The binder covered a mostly polar surface, made of one helix face and the loops beside it, on a Sulfobacillus protein annotated as a carbonic anhydrase or acetyltransferase of the isoleucine patch superfamily.

Target sequence: MLLKFGEFYPEVGQPIFVAPGSYIIGQVMLGNYVSVWFNAVIRADSAPITIGTGTNIQDNVSIHADPGFPCSIGQNVTVGHNAVIHGAQIASDVLVGMGAIVMNGAKIHPRVLIAAGSLIPQGMEVPEGMLVQGRPARVVRALTEQEIDGIVKSAQHYQQLWIKQGWHFR

Starting minibinder, 67 residues: SELAAEFEQKIKEHVEYGVSLIKTAEEDVANGEMTEEELEKFRAQIAAHYETYLAKMQREYEERLAQ

In silico complex, binder last:
């Protein structure tokens, strides 16, 4: 369900998938081929939220922003089930593991893998191409080329799921 | 014109992304991860989208020219 907040109504690209039970509120911009899965909530009532082409926002994900902490998510990002993205800047080709928490002011560079259940503290900057994990998260190692390719392919495989079904918003 | 170039670039980028999805699906069939039947459904959905999209972009371009 798309909802207005103040003067702002969500702007969406095409094609997209917006699952039943999901809510997208306020100053939200979705690129092309974005999918928002069941019971996800994207609420831009304090600062804008942008989500780039090809990104999937999986079941029960919460995305919110605070004043001074807009949220941006790049292209071909996978945001795993039950993740929380709060006022963070996430670049392209990132995988946010299920149940991860990414807090205000965090900056995630391209081709990063955030392990499932990790907590990215406020203001943490994660260099390009790294695996991070833990609560609080630490940089563990560089990703292999195979792992990086897997991130991009995972996002594209998620496109196949709703497109093959003919699931289409509007 | 600048308007025409704007529309051409927007369409090019959108089509190129769709082509990349088809290439990945074709690789999945070759690897046994997708069936030929599933690939045909996927191609049909992508084609239907671009047919609608191109018609919409043409109408939008013509409306902008008339302003």
């Amino acid at each position: 369900m798309l909802l207005k907040f103040g003067e702002f109504y969500p702007e969406v690209g095409q094609p997209i998938f917006v699952a039943p039970g999901s809510y997208i509120i306020g100053q939200v911009m979705l690129g092309n081929y974005v999918s928002v899965w069941f019971n996800a909530v994207i609420r831009a009532d304090s600062a804008p939220i942008t989500i780039g082409t090809g990104t999937n926002i999986q079941d029960n994900v919460s995305i919110h922003a605070d004043p001074g902490f807009p949220c941006s998510i790049g292209q071909n990002v996978t945001v795993g089930h039950n993740a929380v993205i709060h006022g963070a800047q996430i670049a392209s080709d990132v995988l946010v593991g299920m149940g991860a928490i990414v807090m205000n002011g965090a900056k995630i560079h391209p081709r990063v893998l955030i392990a499932a259940g990790s907590l990215i503290p406020q203001g943490m900057e994660v260099p390009e191409g790294m695996l991070v994990q833990g609560r609080p998260a630490r940089v563990v190692r560089a990703l292999t080329e195979q792992e990086i390719d897997g991130i991009v392919k995972s996002a594209q495989h998620y496109q196949q799921l709703w497109i093959k079904q003919g699931w289409h918003f509007r | 014109s600048e308007l025409a170039a704007e529309f051409e670039q927007k369409i090019k980028e959108h089509v190129e992304y769709g082509v990349s999805l088809i290439k990945t699906a074709e690789e999945d069939v070759a690897n046994g991860e997708m069936t030929e039947e599933e690939l045909e459904k996927f191609r049909a959905q992508i084609a239907a989208h671009y047919e609608t999209y191109l018609a919409k972009m043409q109408r939008e371009y013509e409306e902008r020219l008339a302003q």

The binder's first helix ran from the target loops around Q14 and Y33 to the target helix at K153, Q156 and Q160. Its second helix covered target I163, K164 and P15. All structures and binding outcomes here were computed, and none was checked by experiment. Mutations always refer to the binder, and the starting design served as the first lead.

## Candidate 1

In Y17→N + E27→D + Q45→L, the tyrosine had rested on target Y33 and T53 and hydrogen-bonded to N76 and Q159. The glutamate had paired with target K153, and the glutamine had touched I163 and G166. With these mutations, predicted binding came out far weaker than for the starting design. The N76, K153 and G166 contacts disappeared, the first two probably because the shorter side chains could not reach.

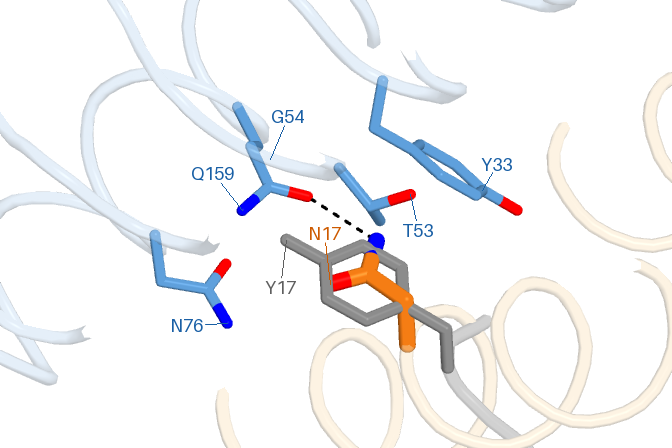
Y17→N, with the old side chain in gray, the new one in orange, and target Y33, T53, N76 and Q159 in blue. Dashes in these pictures mark polar contacts in a single prediction; some don't hold up in repeat predictions, and the text doesn't count them.

## Candidate 2

F42→V + K56→Q replaced a ring lying across target Q160, I163 and K164, and a lysine grazing Q14. Against the current lead, the pair lowered predicted affinity. Valine reached only target K164, and the lost nonpolar cover apparently outweighed the glutamine's new hydrogen bond to Q14.

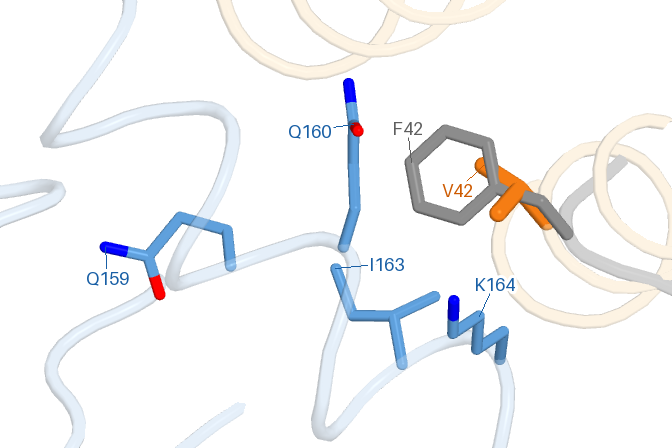
F42→V beside target Q160, I163 and K164.

## Candidate 3

D28→N + H49→I changed an aspartate hydrogen-bonded to target H157 and Q160, and a histidine against Q14 and P15. It left the binder's modelled hold tighter, and this design became the current lead. Asparagine kept only the Q160 bond, while isoleucine spanned target P15, Y33 and I163, and binder Q45 gained a bond to the I163 backbone. Better filling of that nonpolar patch was a plausible cause, though neither mutation was tested alone.

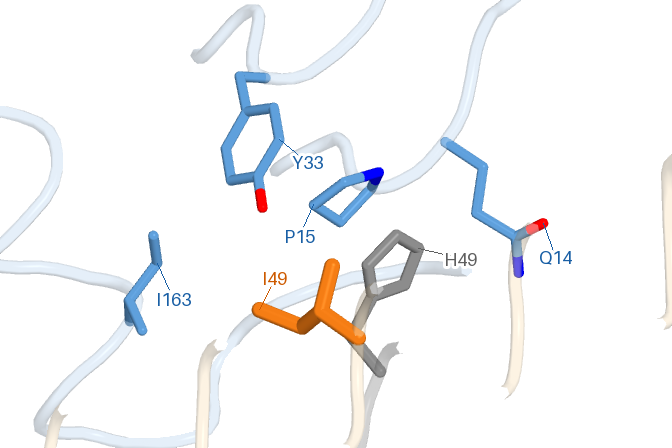
H49→I among target Q14, P15, Y33 and I163.

## Candidate 4

Before N28→Q + T52→L + Y53→A, the asparagine bonded to target Q160, while the threonine brushed Q14 and the tyrosine leaned on it. Computed binding came out weaker than for the current lead. Glutamine kept the bond, leucine grazed target H168, and alanine still met Q14, so the contacts offered little explanation.

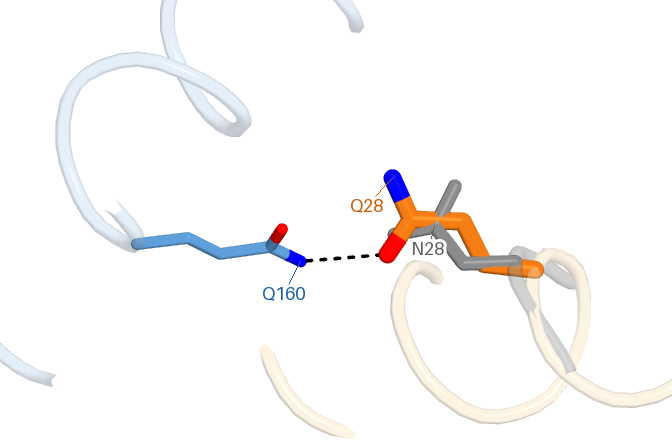
N28→Q next to target Q160.

## Candidate 5

S20→Q + M34→I + T52→S altered a serine bonded to target Q156, a loop methionine near Q160 and K164, and the threonine near Q14. With the current lead as the baseline, expected affinity fell. Binder S52 gained hydrogen bonds to target Q14, but Q20 lost the bond to target Q156, perhaps being too long for so close a partner.

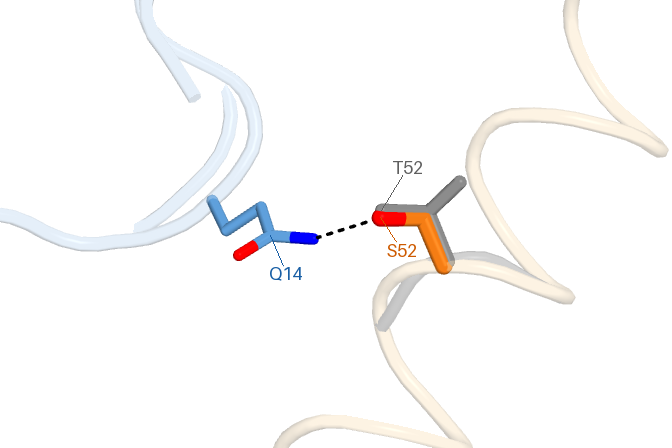
T52→S next to target Q14.

## Candidate 6

In Y17→N + T24→M + N28→D, the original residues had hydrogen-bonded to target Q159, Q156 and Q160, respectively. The mutations left the predicted hold about as it was, and were not kept. Asparagine preserved the Q159 bond, and methionine spread over target K153, Q156, H157 and Q160. That wider packing may have offset the loss of the other two side-chain bonds and the K153 salt bridge.

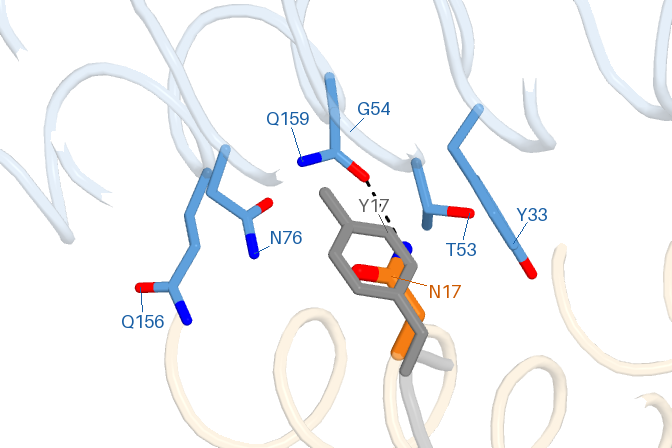
Y17→N with target Y33, T53, Q156 and Q159.

## Candidate 7

G18→L + T24→L + I49→M replaced a glycine just touching target Y33, the threonine on K153 and Q156, and the isoleucine on P15, Y33 and I163. Predicted binding came out far weaker than for the current lead, and the binder could not be placed reliably. One possibility was that leucine needed more room than the glycine site offered.

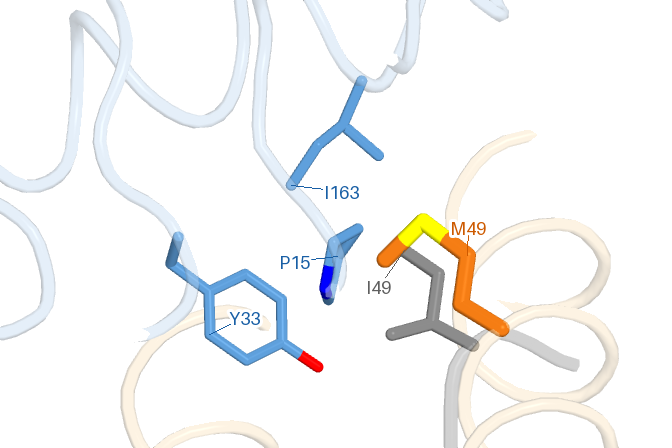
I49→M with target P15, Y33 and I163.

## Candidate 8

H14→F + Y17→F + S20→Q changed first-helix residues that hydrogen-bonded to the target's Q14 backbone, Q159 and Q156, respectively. Relative to the current lead, computed affinity dropped sharply, and no dependable complex emerged. Phenylalanine kept a ring at both sites but had no polar group, which suggested that aromatic packing alone was not enough.

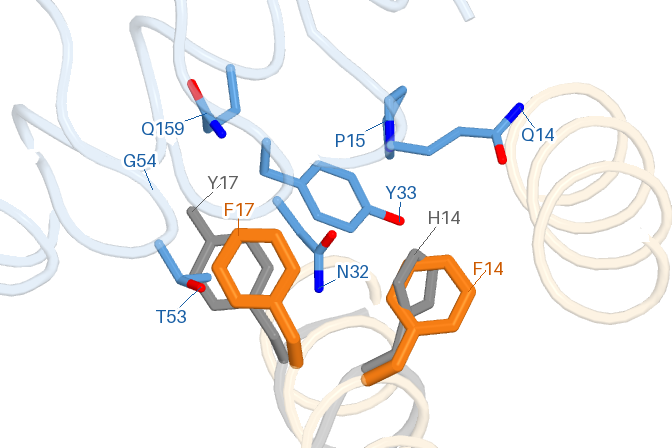
Y17→F + H14→F, laid onto the earlier design's pose, near target Q14, N32, Y33 and Q159.

## Candidate 9

G18→V + Y53→L exchanged the glycine beside target Y33 and the tyrosine on Q14. It left the modelled hold much looser than the current lead's. Leucine found no lasting contact, and binder H14 lost target N32 and the Q14 backbone, bonding to Y33 instead. Valine, one helical turn from that histidine, may have crowded it.

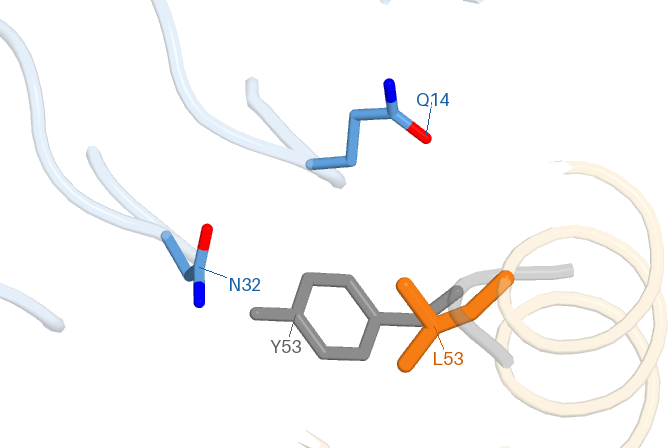
Y53→L near target Q14 and N32.

## Candidate 10

N28→D + F42→M + Y53→M replaced the asparagine bonded to target Q160, the ring over Q160, I163 and K164, and the ring on Q14. Binding was predicted to be far weaker than for the current lead. Aspartate added a bond to target H157 and binder M42 kept its predecessor's partners, but binder M53 hardly reached Q14. Binder H14 and I49 both slipped off target Y33, so the flexible methionines may have supported the helices less well than rings.

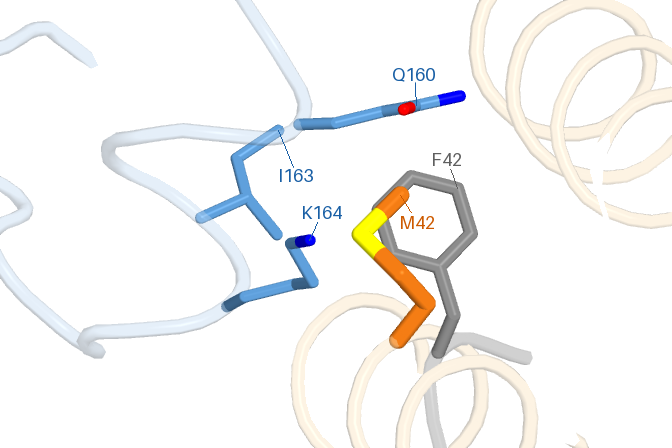
F42→M against target Q160, I163 and K164.

## Candidate 11

In Q45→R + Y53→L, the glutamine had touched target I163 and bonded to its backbone, and the tyrosine had lain on Q14. Compared with the current lead, the pair greatly lowered expected affinity. Arginine bonded to the target's K164 backbone and leucine still met Q14, yet the first helix lost some packing on target Y33, G54 and Q159, hinting at a shift in how the binder sat.

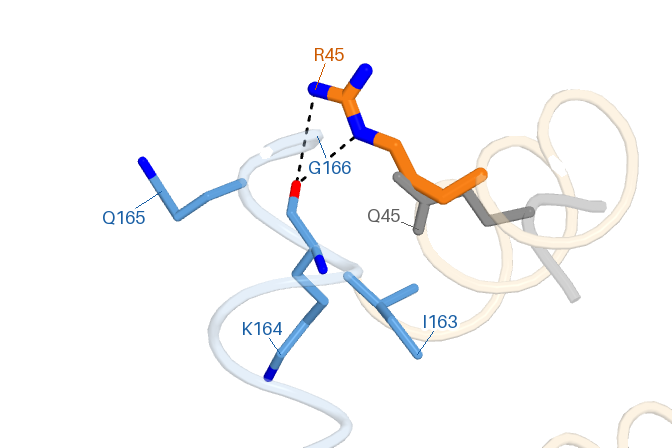
Q45→R beside target I163, K164 and G166.

## Candidate 12

S20→Q + L21→N changed the serine bonded to target Q156 and a leucine nestled among Y33, Q156 and Q159. The computed hold was much looser than the current lead's. Asparagine bonded to target Q159 but gave up the leucine's packing, and the serine's bond and the K153 salt bridge also went. A polar amide was probably a poor substitute at this central position.

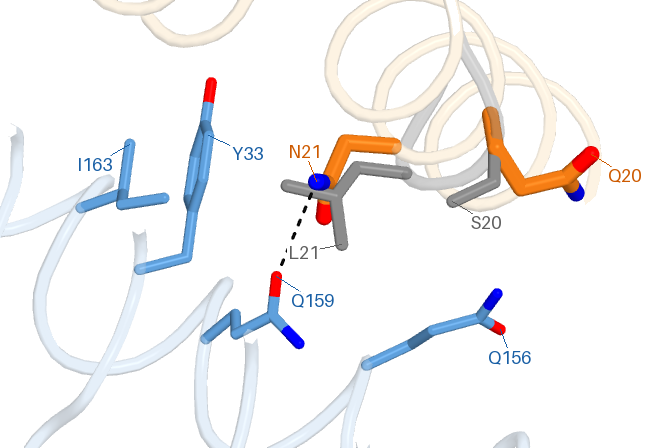
L21→N + S20→Q with target Y33, Q156 and Q159.

## Candidate 13

Y17→H + N28→D + Y50→T involved the tyrosine on target Y33, T53, G54 and Q159, the asparagine bonded to Q160, and a tyrosine by then without a steady partner. Predicted binding came out stronger, and this design became the current lead. Histidine kept the packing on target Y33 and T53 and the Q159 bond, aspartate bonded to both H157 and Q160, and threonine made no stable contact. Pairing a carboxylate with H157 may have helped, but N28→D had also appeared in candidates that brought no gain.

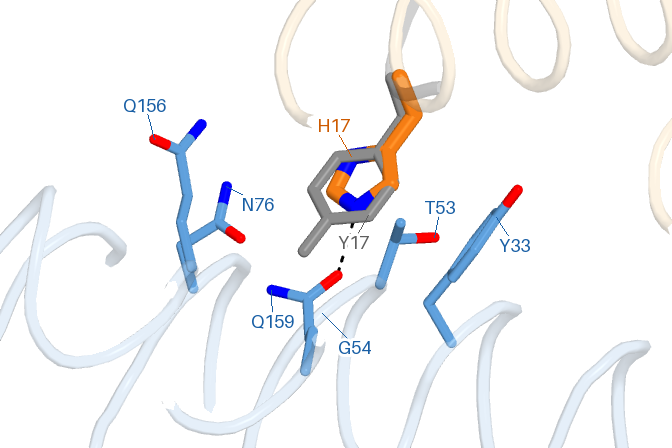
Y17→H among target Y33, T53, G54 and Q159.

## Candidate 14

D28→N + I49→E replaced the aspartate on target H157 and Q160 and the isoleucine on P15, Y33 and I163. With the current lead as the baseline, modelled affinity fell. Asparagine only grazed Q160 and glutamate kept only P15, so lost hydrogen bonds and lost nonpolar packing could both have contributed.

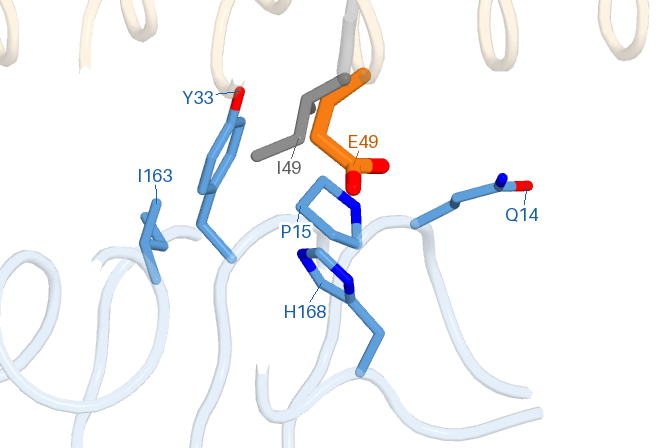
I49→E near target P15, Y33, I163 and H168.

## Candidate 15

F42→K + Q45→E + I46→A changed second-helix residues that all touched target I163. It left the predicted hold far looser than the current lead's, with no trustworthy binding arrangement. Stripping nonpolar cover from I163 and putting a positive charge near target K164 were both likely costs.

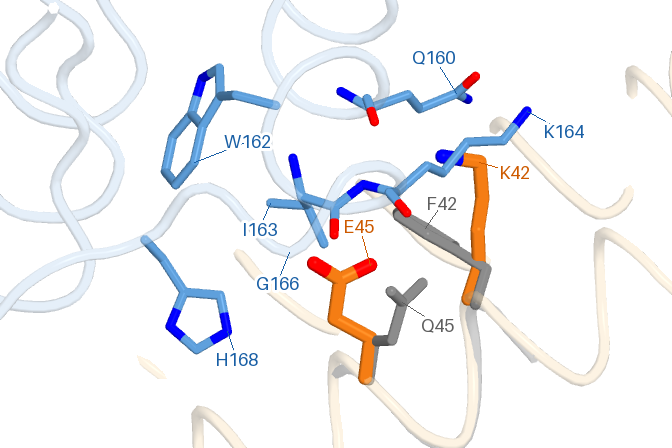
F42→K + Q45→E, laid onto the earlier design's pose, by target Q160, I163 and K164.

## Candidate 16

Before H17→L + G18→L, the histidine lay on target Y33 and T53 and bonded to Q159, and the glycine skimmed Y33. Computed binding came out far weaker than for the current lead, and the binder's placement was uncertain. Leucine could not supply the histidine's hydrogen bond, and bulk at position 18 was again suspect.

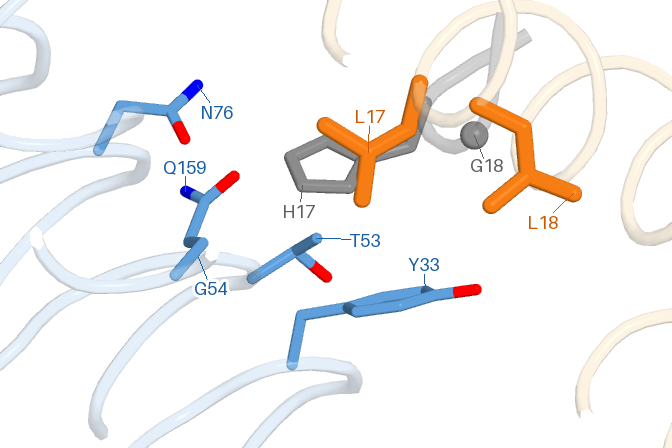
H17→L + G18→L with target Y33, T53 and Q159.

## Candidate 17

H14→N + I49→D replaced the histidine on target N32, Y33 and the Q14 backbone, and the isoleucine on P15, Y33 and I163. The pair kept expected affinity near that of the current lead, which stayed in place. Asparagine made only glancing contacts, while aspartate kept target P15 and bonded to H168. That bond, with new packing by binder T52 and Y53 on target Q14, may have compensated.

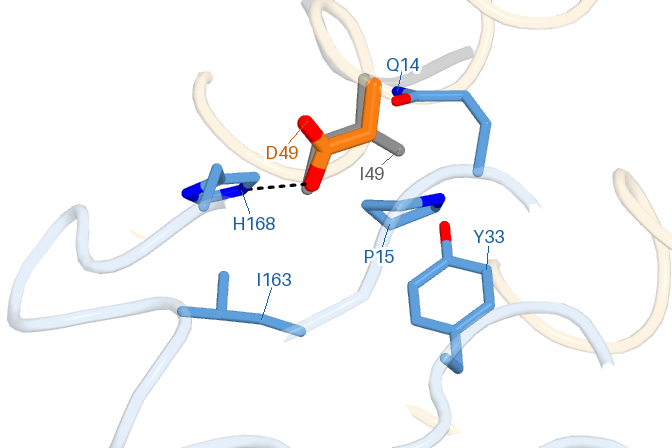
I49→D near target P15, Y33, I163 and H168.

## Candidate 18

G18→L + M34→R + E38→L altered residues with only faint contacts: glycine with target Y33, methionine with Q160 and K164, and glutamate with K164. The modelled hold was far looser than the current lead's, and no reliable complex was obtained. Crowding at position 18 could have been responsible, as could a more positive surface facing target K164.

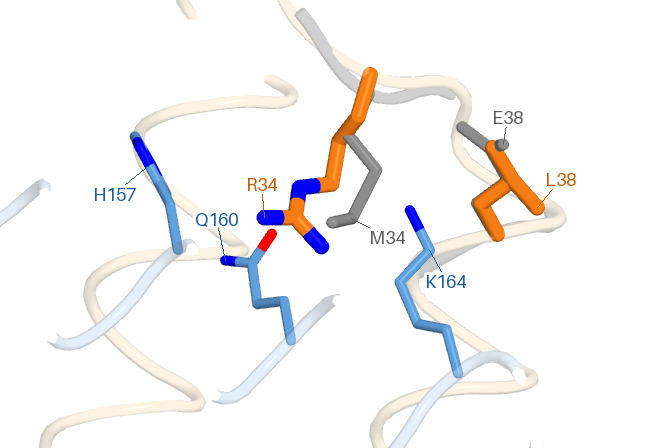
M34→R + E38→L, laid onto the earlier design's pose, near target H157, Q160 and K164.

## Candidate 19

In H17→R + Q45→N, the histidine had contacted target Y33, T53 and Q159, and the glutamine had bonded to the backbone of I163 and K164. Predicted binding came out weaker than for the current lead. Arginine gained a bond to target N76 but left T53, and the shorter asparagine missed K164. Binder D28 also lost target H157, and binder I49 lost Y33, suggesting a poorer fit overall.

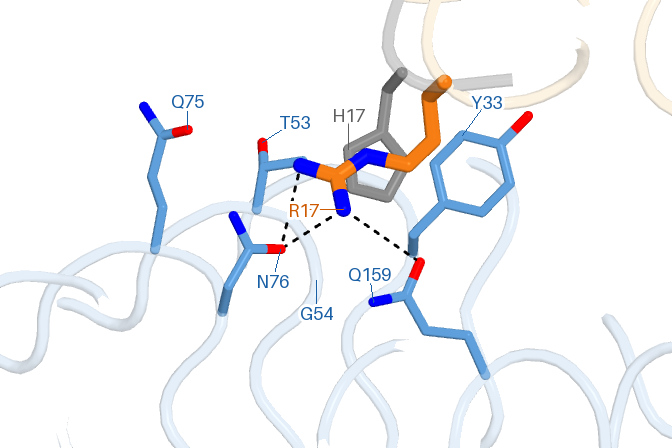
H17→R among target Y33, T53, N76 and Q159.

## The resulting design and the target's preferences

Candidate 13 was the best design, predicted to bind far better than the start. It carried Y17→H + H49→I + Y50→T, with position 28 back at its original aspartate.

Final sequence: SELAAEFEQKIKEHVEHGVSLIKTAEEDVANGEMTEEELEKFRAQIAAITETYLAKMQREYEERLAQ

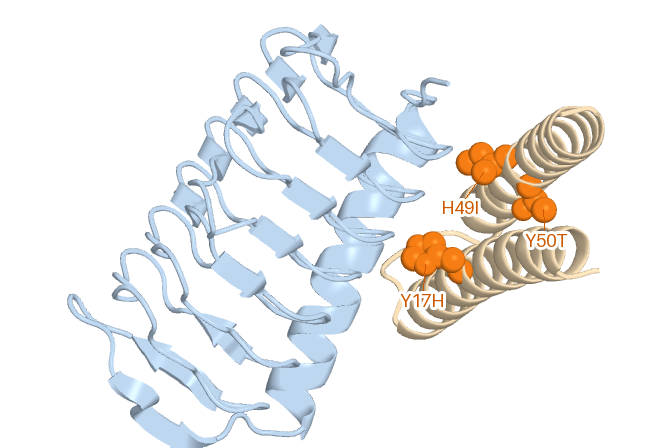
The whole final complex, with the target in pale blue, the binder in pale orange, and side chains that differ from the start as orange spheres.

The predictions favored nonpolar cover over target Y33, P15 and I163, supplied by binder L21, F42, I46 and I49. Every candidate that replaced the leucine at 21 or the aromatic ring at 42 fared worse. Position 49 was more forgiving, since aspartate alongside H14→N held level.

Around that core, they favored polar side chains of the right length. These were histidine at binder position 17 for target Q159, serine at 20 and threonine at 24 for Q156, glutamate at 27 for K153, and glutamine at 45 for the backbone of I163 and K164. Aspartate and asparagine at 28 each bonded to target Q160 in an improved design. Binder H14 engaged the target's Q14 backbone, although it and binder T24 could each be replaced without a net loss in one combination.

The predictions disfavored valine or leucine in place of binder G18, side chains unable to hydrogen-bond at 17, glutamine at 20, and every tested replacement of Q45 or Y53. Because mutations always came in groups, these preferences were inferred from patterns across candidates.